# Nanobody variants against a Streptomycetaceae peptidoglycan binding-like domain-containing protein

Target sequence, possibly one domain of the protein: MANKWARTRAFWAGVVVASTTALLGGLASSPAQAYWPQDLATCKQAYGSEVYLAWDIPTVVLAKGSSGVCVRGLQDALLEAGAVRAEDQPGFVDGSFGPKTYNAVVAFQRRAGVTGGADGVVGRYTWHHLIATVGFE

Starting nanobody (VHH): EVQLVESGGGLVQAGGSLRLSCAASGFTVSTWYSGWYRQAPGKQRVVVASIFPSGRTRYPDSVKGRFTISRDNAKNTVYLQMNSLKPEDTAVYYCAKPSFDPEKKVHWGQGTQVTVSS

This is the structural model for those sequences.
């Protein structure tokens, strides 16, 4: 839960933190839709994003062996996309890109017909298909 | 071509119920996010129900417990069951689907009017 640039709540009086204030304003501007997965938002804020074909998607490339908040964001989206086998769903969002996450990515890539094929690597095309499919902002 | 056609709106007394339908073509509803939105006169369009490919649903607090989104995959149709209706639920209701179109993010239906009288 360490958004160290987010400057929580009333601590901000008298502090000049222009760049972190702007980031907070952008992320917190839609509280009515607060059920959007926080891990994906944190991934984009920390590691970068781009608008690709109208959707704001992460710029990181993820593959088997990747770990961290961007893997959790990927795992959240894969669950909502219905790409995760029922037996793999308990504990699936663990931030580790292992065999279960690999299988879910490949299953999604095949179902969606992602450009470049079902290689288990999450780049621009897979991020775009996945994020648009589940309607994540 | 993606098309979304809403139906089932009308006039209903407060406390009543309505069921809206969104007939979809050009895509499979079970593999895409679908949402119901509403727009009251002079207000912004806001989400009132979401269903994900996983089957999970989400609702804002203003309608939680009163509205239920569902889908019938055989009919390729998304539904909104609205119970315990209030005058403040009066709006045009739209169904929506994300788009891959580079110039638009959302496909919208034409909408169906819901009017709740006191």
């Amino acid at each position: 839960m360490a958004n160290k640039w987010a400057r929580t709540r009333a601590f901000w009086a008298g502090v000049v933190v222009a760049s972190t204030t702007a980031l907070l304003g952008g992320l917190a501007s839609s509280p009515a839709q607060a059920y959007w997965p926080q891990d994906l938002a944190t991934c984009k804020q920390a590691y970068g994003s781009e608008v690709y074909l109208a959707w704001d998607i992460p710029t990181v490339v993820l593959a088997k062996g990747s770990s961290g908040v961007c893997v959790r964001g990927l795992q959240d989206a894969l669950l909502e996309a219905g790409a995760v086998r029922a037996e793999d769903q308990p504990g699936f969002v663990d931030g580790s890109f292992g065999p279960k996450t690999y299988n879910a990515v490949v299953a999604f890539q095949r179902r969606a017909g992602v450009t470049g094929g079902a290689d288990g690597v999450v780049g621009r095309y897979t991020w775009h298909h996945l994020i648009a499919t589940v309607g994540f902002e | 071509e993606v098309q979304l056609v809403e139906s089932g709106g009308g006039l209903v007394q407060a406390g009543g119920s309505l069921r809206l339908s969104c007939a979809a073509s050009g895509f499979t509803v079970s593999t895409w996010y679908s949402g119901w939105y509403r727009q009251a006169p002079g207000k912004q369009r806001v989400v009132v129900a979401s269903i994900f490919p996983s089957g999970r649903t989400r609702y804002p607090d203003s309608v939680k417990g009163r509205f239920t989104i569902s889908r019938d995959n055989a009919k390729n149709t998304v539904y909104l069951q609205m119970n315990s209706l209030k005058p403040e639920d009066t709006a045009v209701y739209y169904c929506a689907k994300p788009s891959f179109d580079p110039e638009k993010k959302v496909h919208w239906g034409q909408g169906t009017q819901v009017t709740v009288s006191s």

The site included the target's helical residues Y35, E80, A81, H128, H129 and A132 to V134, its strand residue W55, and its loop residues G135 to E137. The starting nanobody placed CDR1 against target T133, CDR2 around target E80, and CDR3 across target W55 and A132. Numbering is sequential along each chain and follows no antibody scheme.

All structures and effects on binding described here were computed, and none was measured. Each candidate was made from the running best and compared with it, and all substitutions were in the nanobody.

1. F100N replaced a CDR3 phenylalanine that rested against target H128, H129 and A132. The modelled interaction got stronger, and the candidate became the running best. N100 formed a hydrogen bond to target H129, while nanobody W32 gained contact with target A132. A small amide probably suited the polar histidine in this pose.

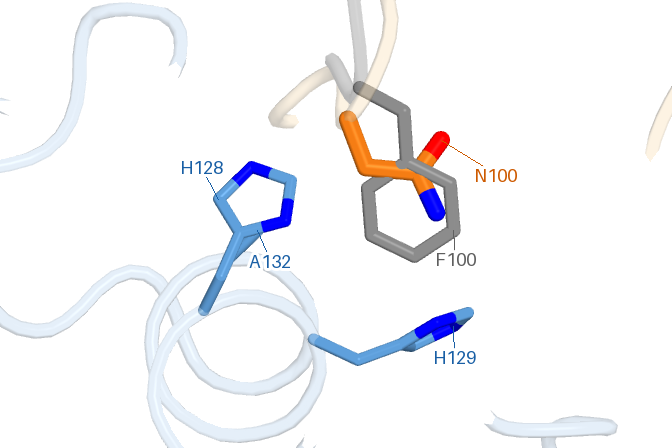
F100N beside target H128, H129 and A132, with the old side chain in gray, the new one in orange and target residues in blue. Dashes in these pictures mark polar contacts in a single prediction; the text counts only contacts that most of the models share.

2. S54T added a methyl group to a CDR2 serine that lay against target E80, held by a backbone-to-backbone hydrogen bond and further hydrogen bonding. The candidate was far inferior by the score and was dropped. No reliable pose emerged. Threonine keeps the hydroxyl, so its branch may have crowded the site or strained the loop.

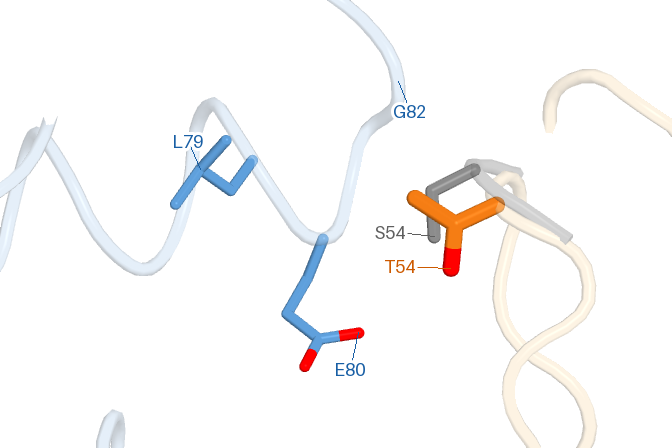
S54T with target L79, E80 and G82.

3. S54R, S99I, P102A and V106I were combined. Nanobody S54 had bonded to target E80, while in CDR3, S99 made a backbone hydrogen bond to target W55, P102 touched target L53, and V106 touched target W12. The modelled interaction got much weaker, and the running best stood. The complex could not be placed with confidence. Arginine at 54 was a plausible cause, given the threonine result, but was not tested alone.

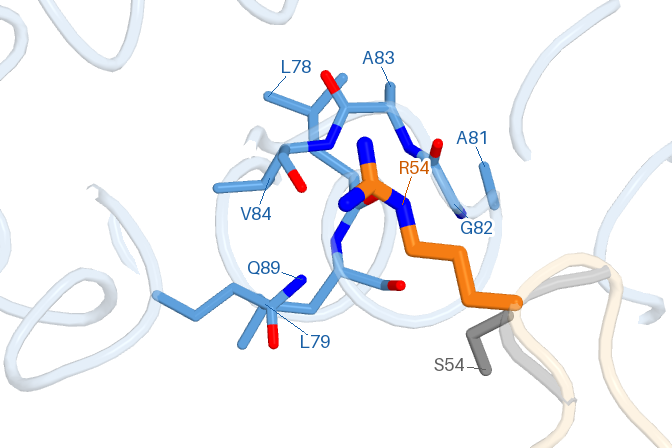
S54R overlaid on the earlier pose, near target L79, A81, G82 and Q89.

4. T31W, S54D, P98I and K105F spanned all three CDRs. T31 had grazed target R111 and T133, S54 had bonded to target E80, P98 had lain on target W55, A132 and G135, and K105 had met target A54 and W55. By the score this set was far inferior, and it was discarded. Its pose was uncertain. Aspartate might have repelled target E80, although the other substitutions could also have contributed.

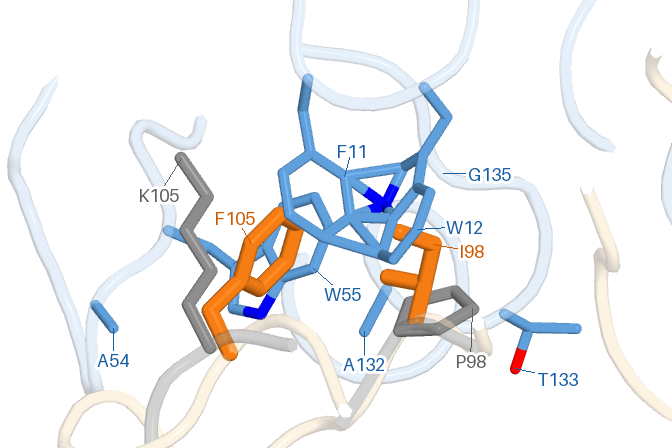
K105F and P98I overlaid on the earlier pose, with target A54, W55, A132 and G135.

5. R56K exchanged one positive side chain for another in CDR2, where arginine formed a salt bridge with target E80. The modelled interaction weakened, so arginine stayed. The pose shifted, and K56 only brushed target Y35 and E80. Charge alone was apparently insufficient, perhaps because lysine lacks arginine's broad, flat hydrogen-bonding group.

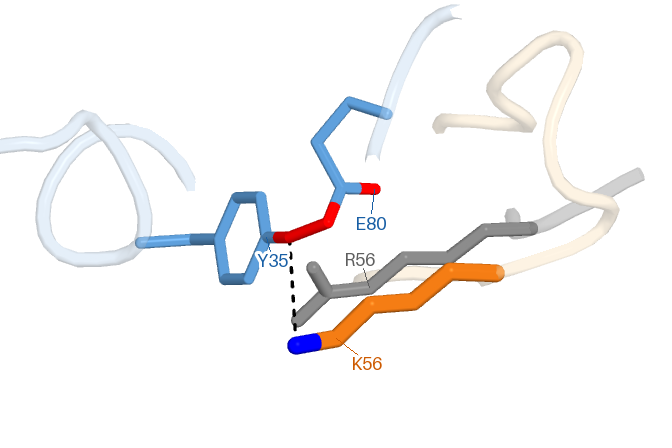
R56K with target Y35 and E80.

6. Y33D, R58W, P102M and V106R came together. In CDR1, Y33 had contacted target W12 and V134 and shared a backbone hydrogen bond with target T133. R58 in CDR2 had leaned on target Y35 and W36, P102 on target L53, and V106 on target W12. The result was a much weaker modelled interaction, and nothing was kept. No dependable structure was obtained, but placing charges against largely nonpolar surfaces may have been costly.

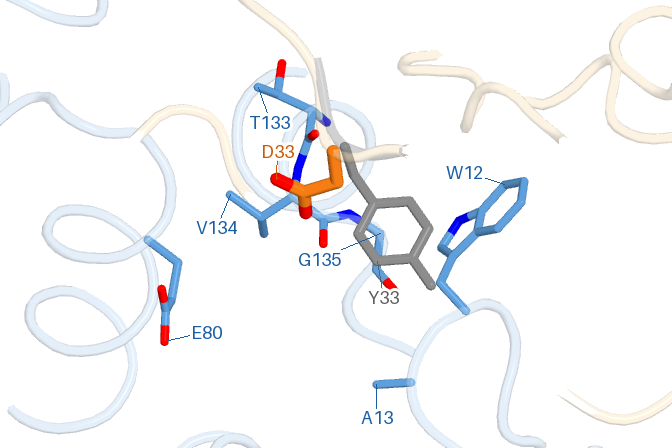
Y33D overlaid on the earlier pose, with target W12, T133 and V134.

7. Y33R, N100F, K105Y and V106A altered CDR1 and CDR3. Y33 had engaged target W12, T133 and V134, N100 had bonded to target H129, K105 had touched target A54 and W55, and V106 had touched target W12. The candidate proved far inferior by the score and was set aside. In a shifted pose, R33 kept the backbone bond to target T133 and met target V134 and G135, while F100 covered target H128, H129 and A132. Y105 reached target W5 and E137, and A106 had no stable partner. Losing nonpolar bulk at 33 and 106 may have contributed.

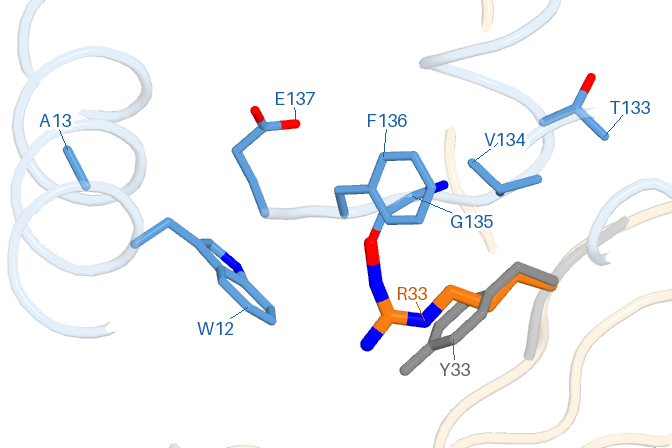
Y33R with target W12, T133, V134 and G135.

8. F52Y, S54E, S99G and K105P were introduced together. F52 in CDR2 had nestled against target W36, E80 and V134, S54 had bonded to target E80, S99 had bonded to target W55, and K105 had rested on target A54 and W55. The modelled interaction weakened sharply, leaving the running best in place. The binding geometry was unresolved. Repulsion from target E80 and a distorted CDR3 backbone were both possible explanations.

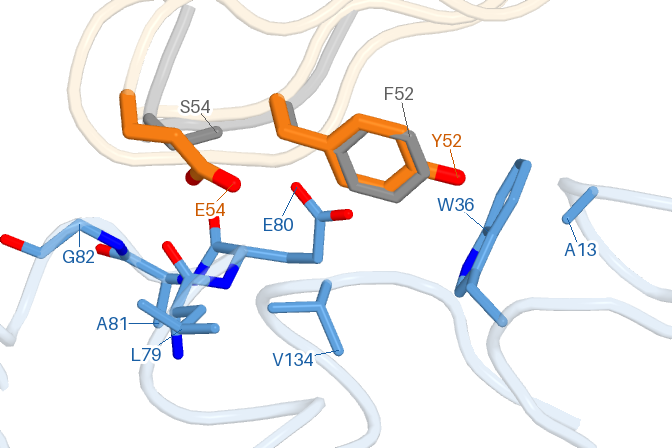
F52Y and S54E overlaid on the earlier pose, with target W36, E80 and V134.

9. V106Y enlarged the CDR3 valine that touched target W12. This candidate was superior by the score and became the running best. The pose shifted, with Y106 lying against target W55 and E137 and hydrogen bonding to the latter. Nanobody K105 also gained contact with target E137. Tyrosine probably suited this mixed surface by offering a ring to the tryptophan and a hydroxyl to the glutamate.

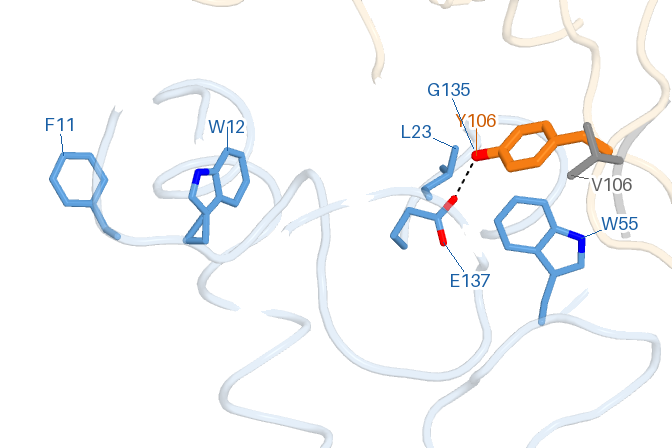
V106Y with target W12, W55 and E137.

10. T31Y, W32Y, R56S and N100F were applied as a set. In CDR1, T31 had skimmed target R111 and T133, and W32 had covered target A132 and T133. R56 had formed a salt bridge with target E80, and N100 by now rested on target H128. The modelled interaction strengthened, and all four were carried forward. In a shifted pose, Y31 remained peripheral, Y32 touched target T133, S56 hydrogen bonded to target E80, and F100 lay on target H129 and A132. No single substitution could be credited, though serine apparently preserved a polar link that lysine had lost, and the preference at 100 may have depended on the pose.

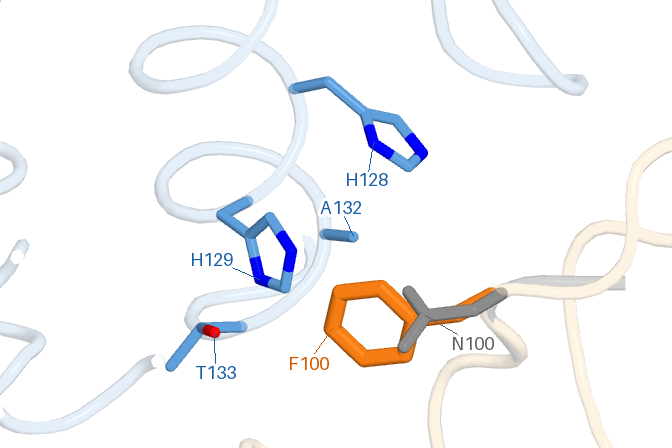
N100F with the old nanobody overlaid on the new pose, beside target H128, H129, A132 and T133.

11. K105E reversed the charge of a CDR3 lysine that lay along target W55 and formed a salt bridge with target E137. The modelled interaction was essentially unchanged, and the running best kept lysine. After a shift in pose, E105 touched target A54 and W55 and sat near the like charge of target E137. The salt bridge seemingly added little, or the rearrangement compensated for its loss.

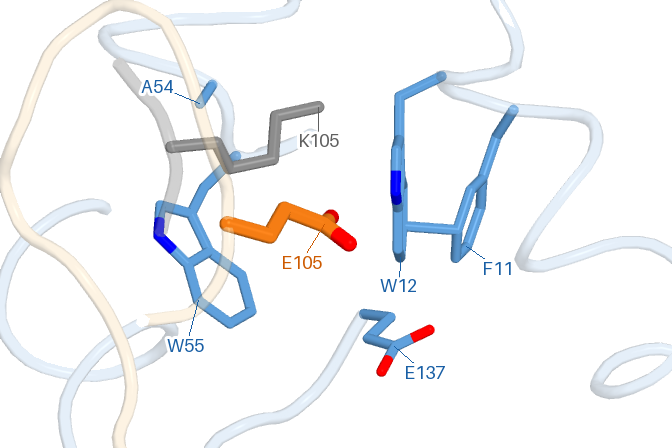
K105E with target A54, W55 and E137.

12. P98V, P102H, K105E and Y106V all fell in CDR3. P98 had contacted target W55 and A132, P102 had met target L53, and both K105 and Y106 had engaged target W55 and E137. The combination was far inferior by the score and was not retained. It yielded no trustworthy pose. Since K105E alone had been neutral, losing the tyrosine or the loop-stiffening prolines was the likelier cause.

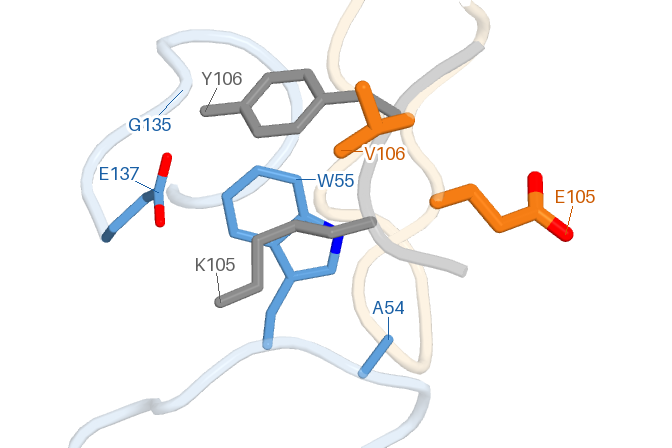
K105E and Y106V overlaid on the earlier pose, with target A54, W55, G135 and E137.

13. F52I removed the CDR2 ring that sat against target E80, V134 and F136. The modelled interaction became much weaker, and phenylalanine stayed. I52 touched only target E80, and the pose shifted. Nanobody S54 and S56 lost hydrogen bonds to that glutamate, and R58 lost its salt bridge to it. New contacts from Y31 to target R111 and from K105 to target A54 did not compensate. The ring probably both filled a hydrophobic patch and positioned the polar residues of CDR2.

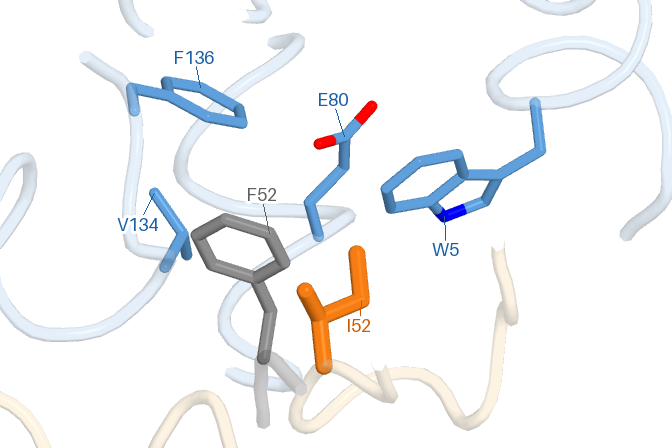
F52I with target W5, E80, V134 and F136.

14. F52Y, S54W, P98W and Y106K changed CDR2 and CDR3. F52 had contacted target E80, V134 and F136, S54 had bonded to target E80, P98 had met target W55 and A132, and Y106 had engaged target W55 and E137. By the score the candidate was far inferior, and the running best held. No pose was firm enough to interpret, although tryptophans in place of compact residues could have crowded the interface.

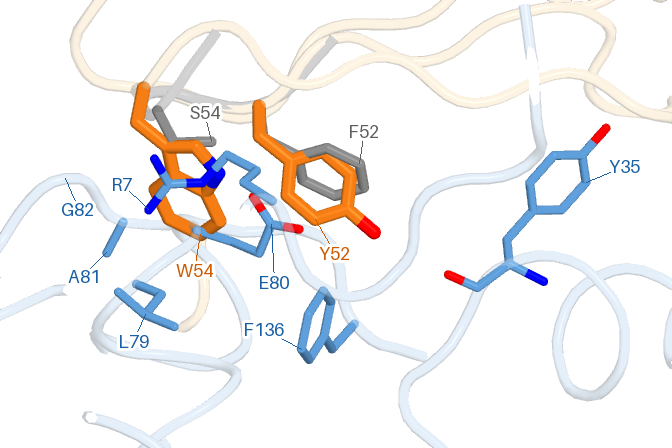
F52Y and S54W overlaid on the earlier pose, with target L79, E80, A81 and F136.

15. Y106G removed the CDR3 side chain that rested on target W55 and hydrogen bonded to target E137. The modelled interaction weakened greatly, so tyrosine was retained. The nanobody's placement became uncertain. Glycine presumably gave up the tyrosine's contacts and may also have loosened the loop.

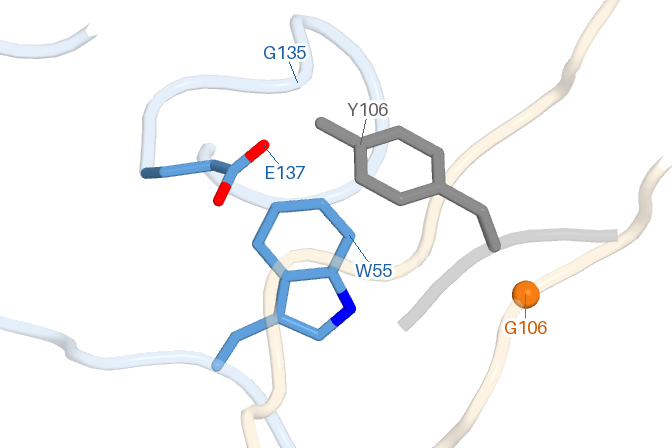
Y106G overlaid on the earlier pose, with target W55, G135 and E137.

Candidate 10 was the best overall, far superior to the start by the score and with a confidently predicted interface. It carried T31Y, W32Y, R56S and V106Y, while position 100 had returned to phenylalanine.

Final nanobody: EVQLVESGGGLVQAGGSLRLSCAASGFTVSYYYSGWYRQAPGKQRVVVASIFPSGSTRYPDSVKGRFTISRDNAKNTVYLQMNSLKPEDTAVYYCAKPSFDPEKKYHWGQGTQVTVSS

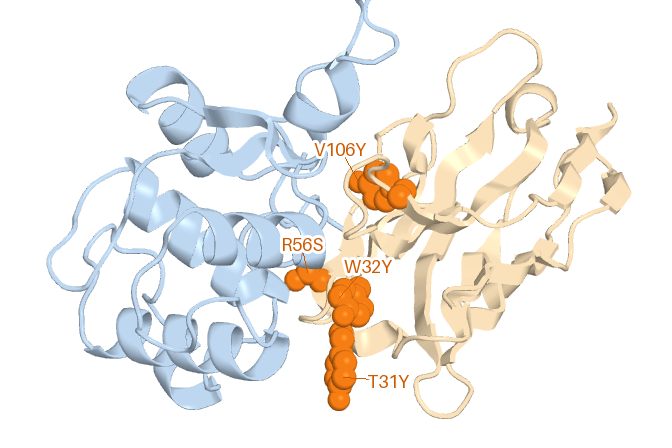
The whole final complex, with the target in pale blue, the nanobody in pale orange and side chains that differ from the start as orange spheres.

The predictions favored a binder that surrounded target E80 with CDR2. That meant phenylalanine at 52 against target V134 and F136, a small unbranched serine at 54, and polar partners for the glutamate at 56 and 58, finally serine and arginine. In CDR3 they favored tyrosine at 106, spanning target W55 and E137. Single substitutions gave the clearest support for positions 52, 54 and 106.

The favored design also kept Y33 bonded to the backbone of target T133, P98 and S99 at target W55, and P102 at target L53, though these positions were varied only in combinations. Position 100 accommodated asparagine or phenylalanine beside the target's histidines, and 105 tolerated either charge. The predictions argued against branching or added bulk at 54, isoleucine at 52, lysine at 56 and glycine at 106 and, less certainly, against a charge at 33 or replacement of the CDR3 prolines.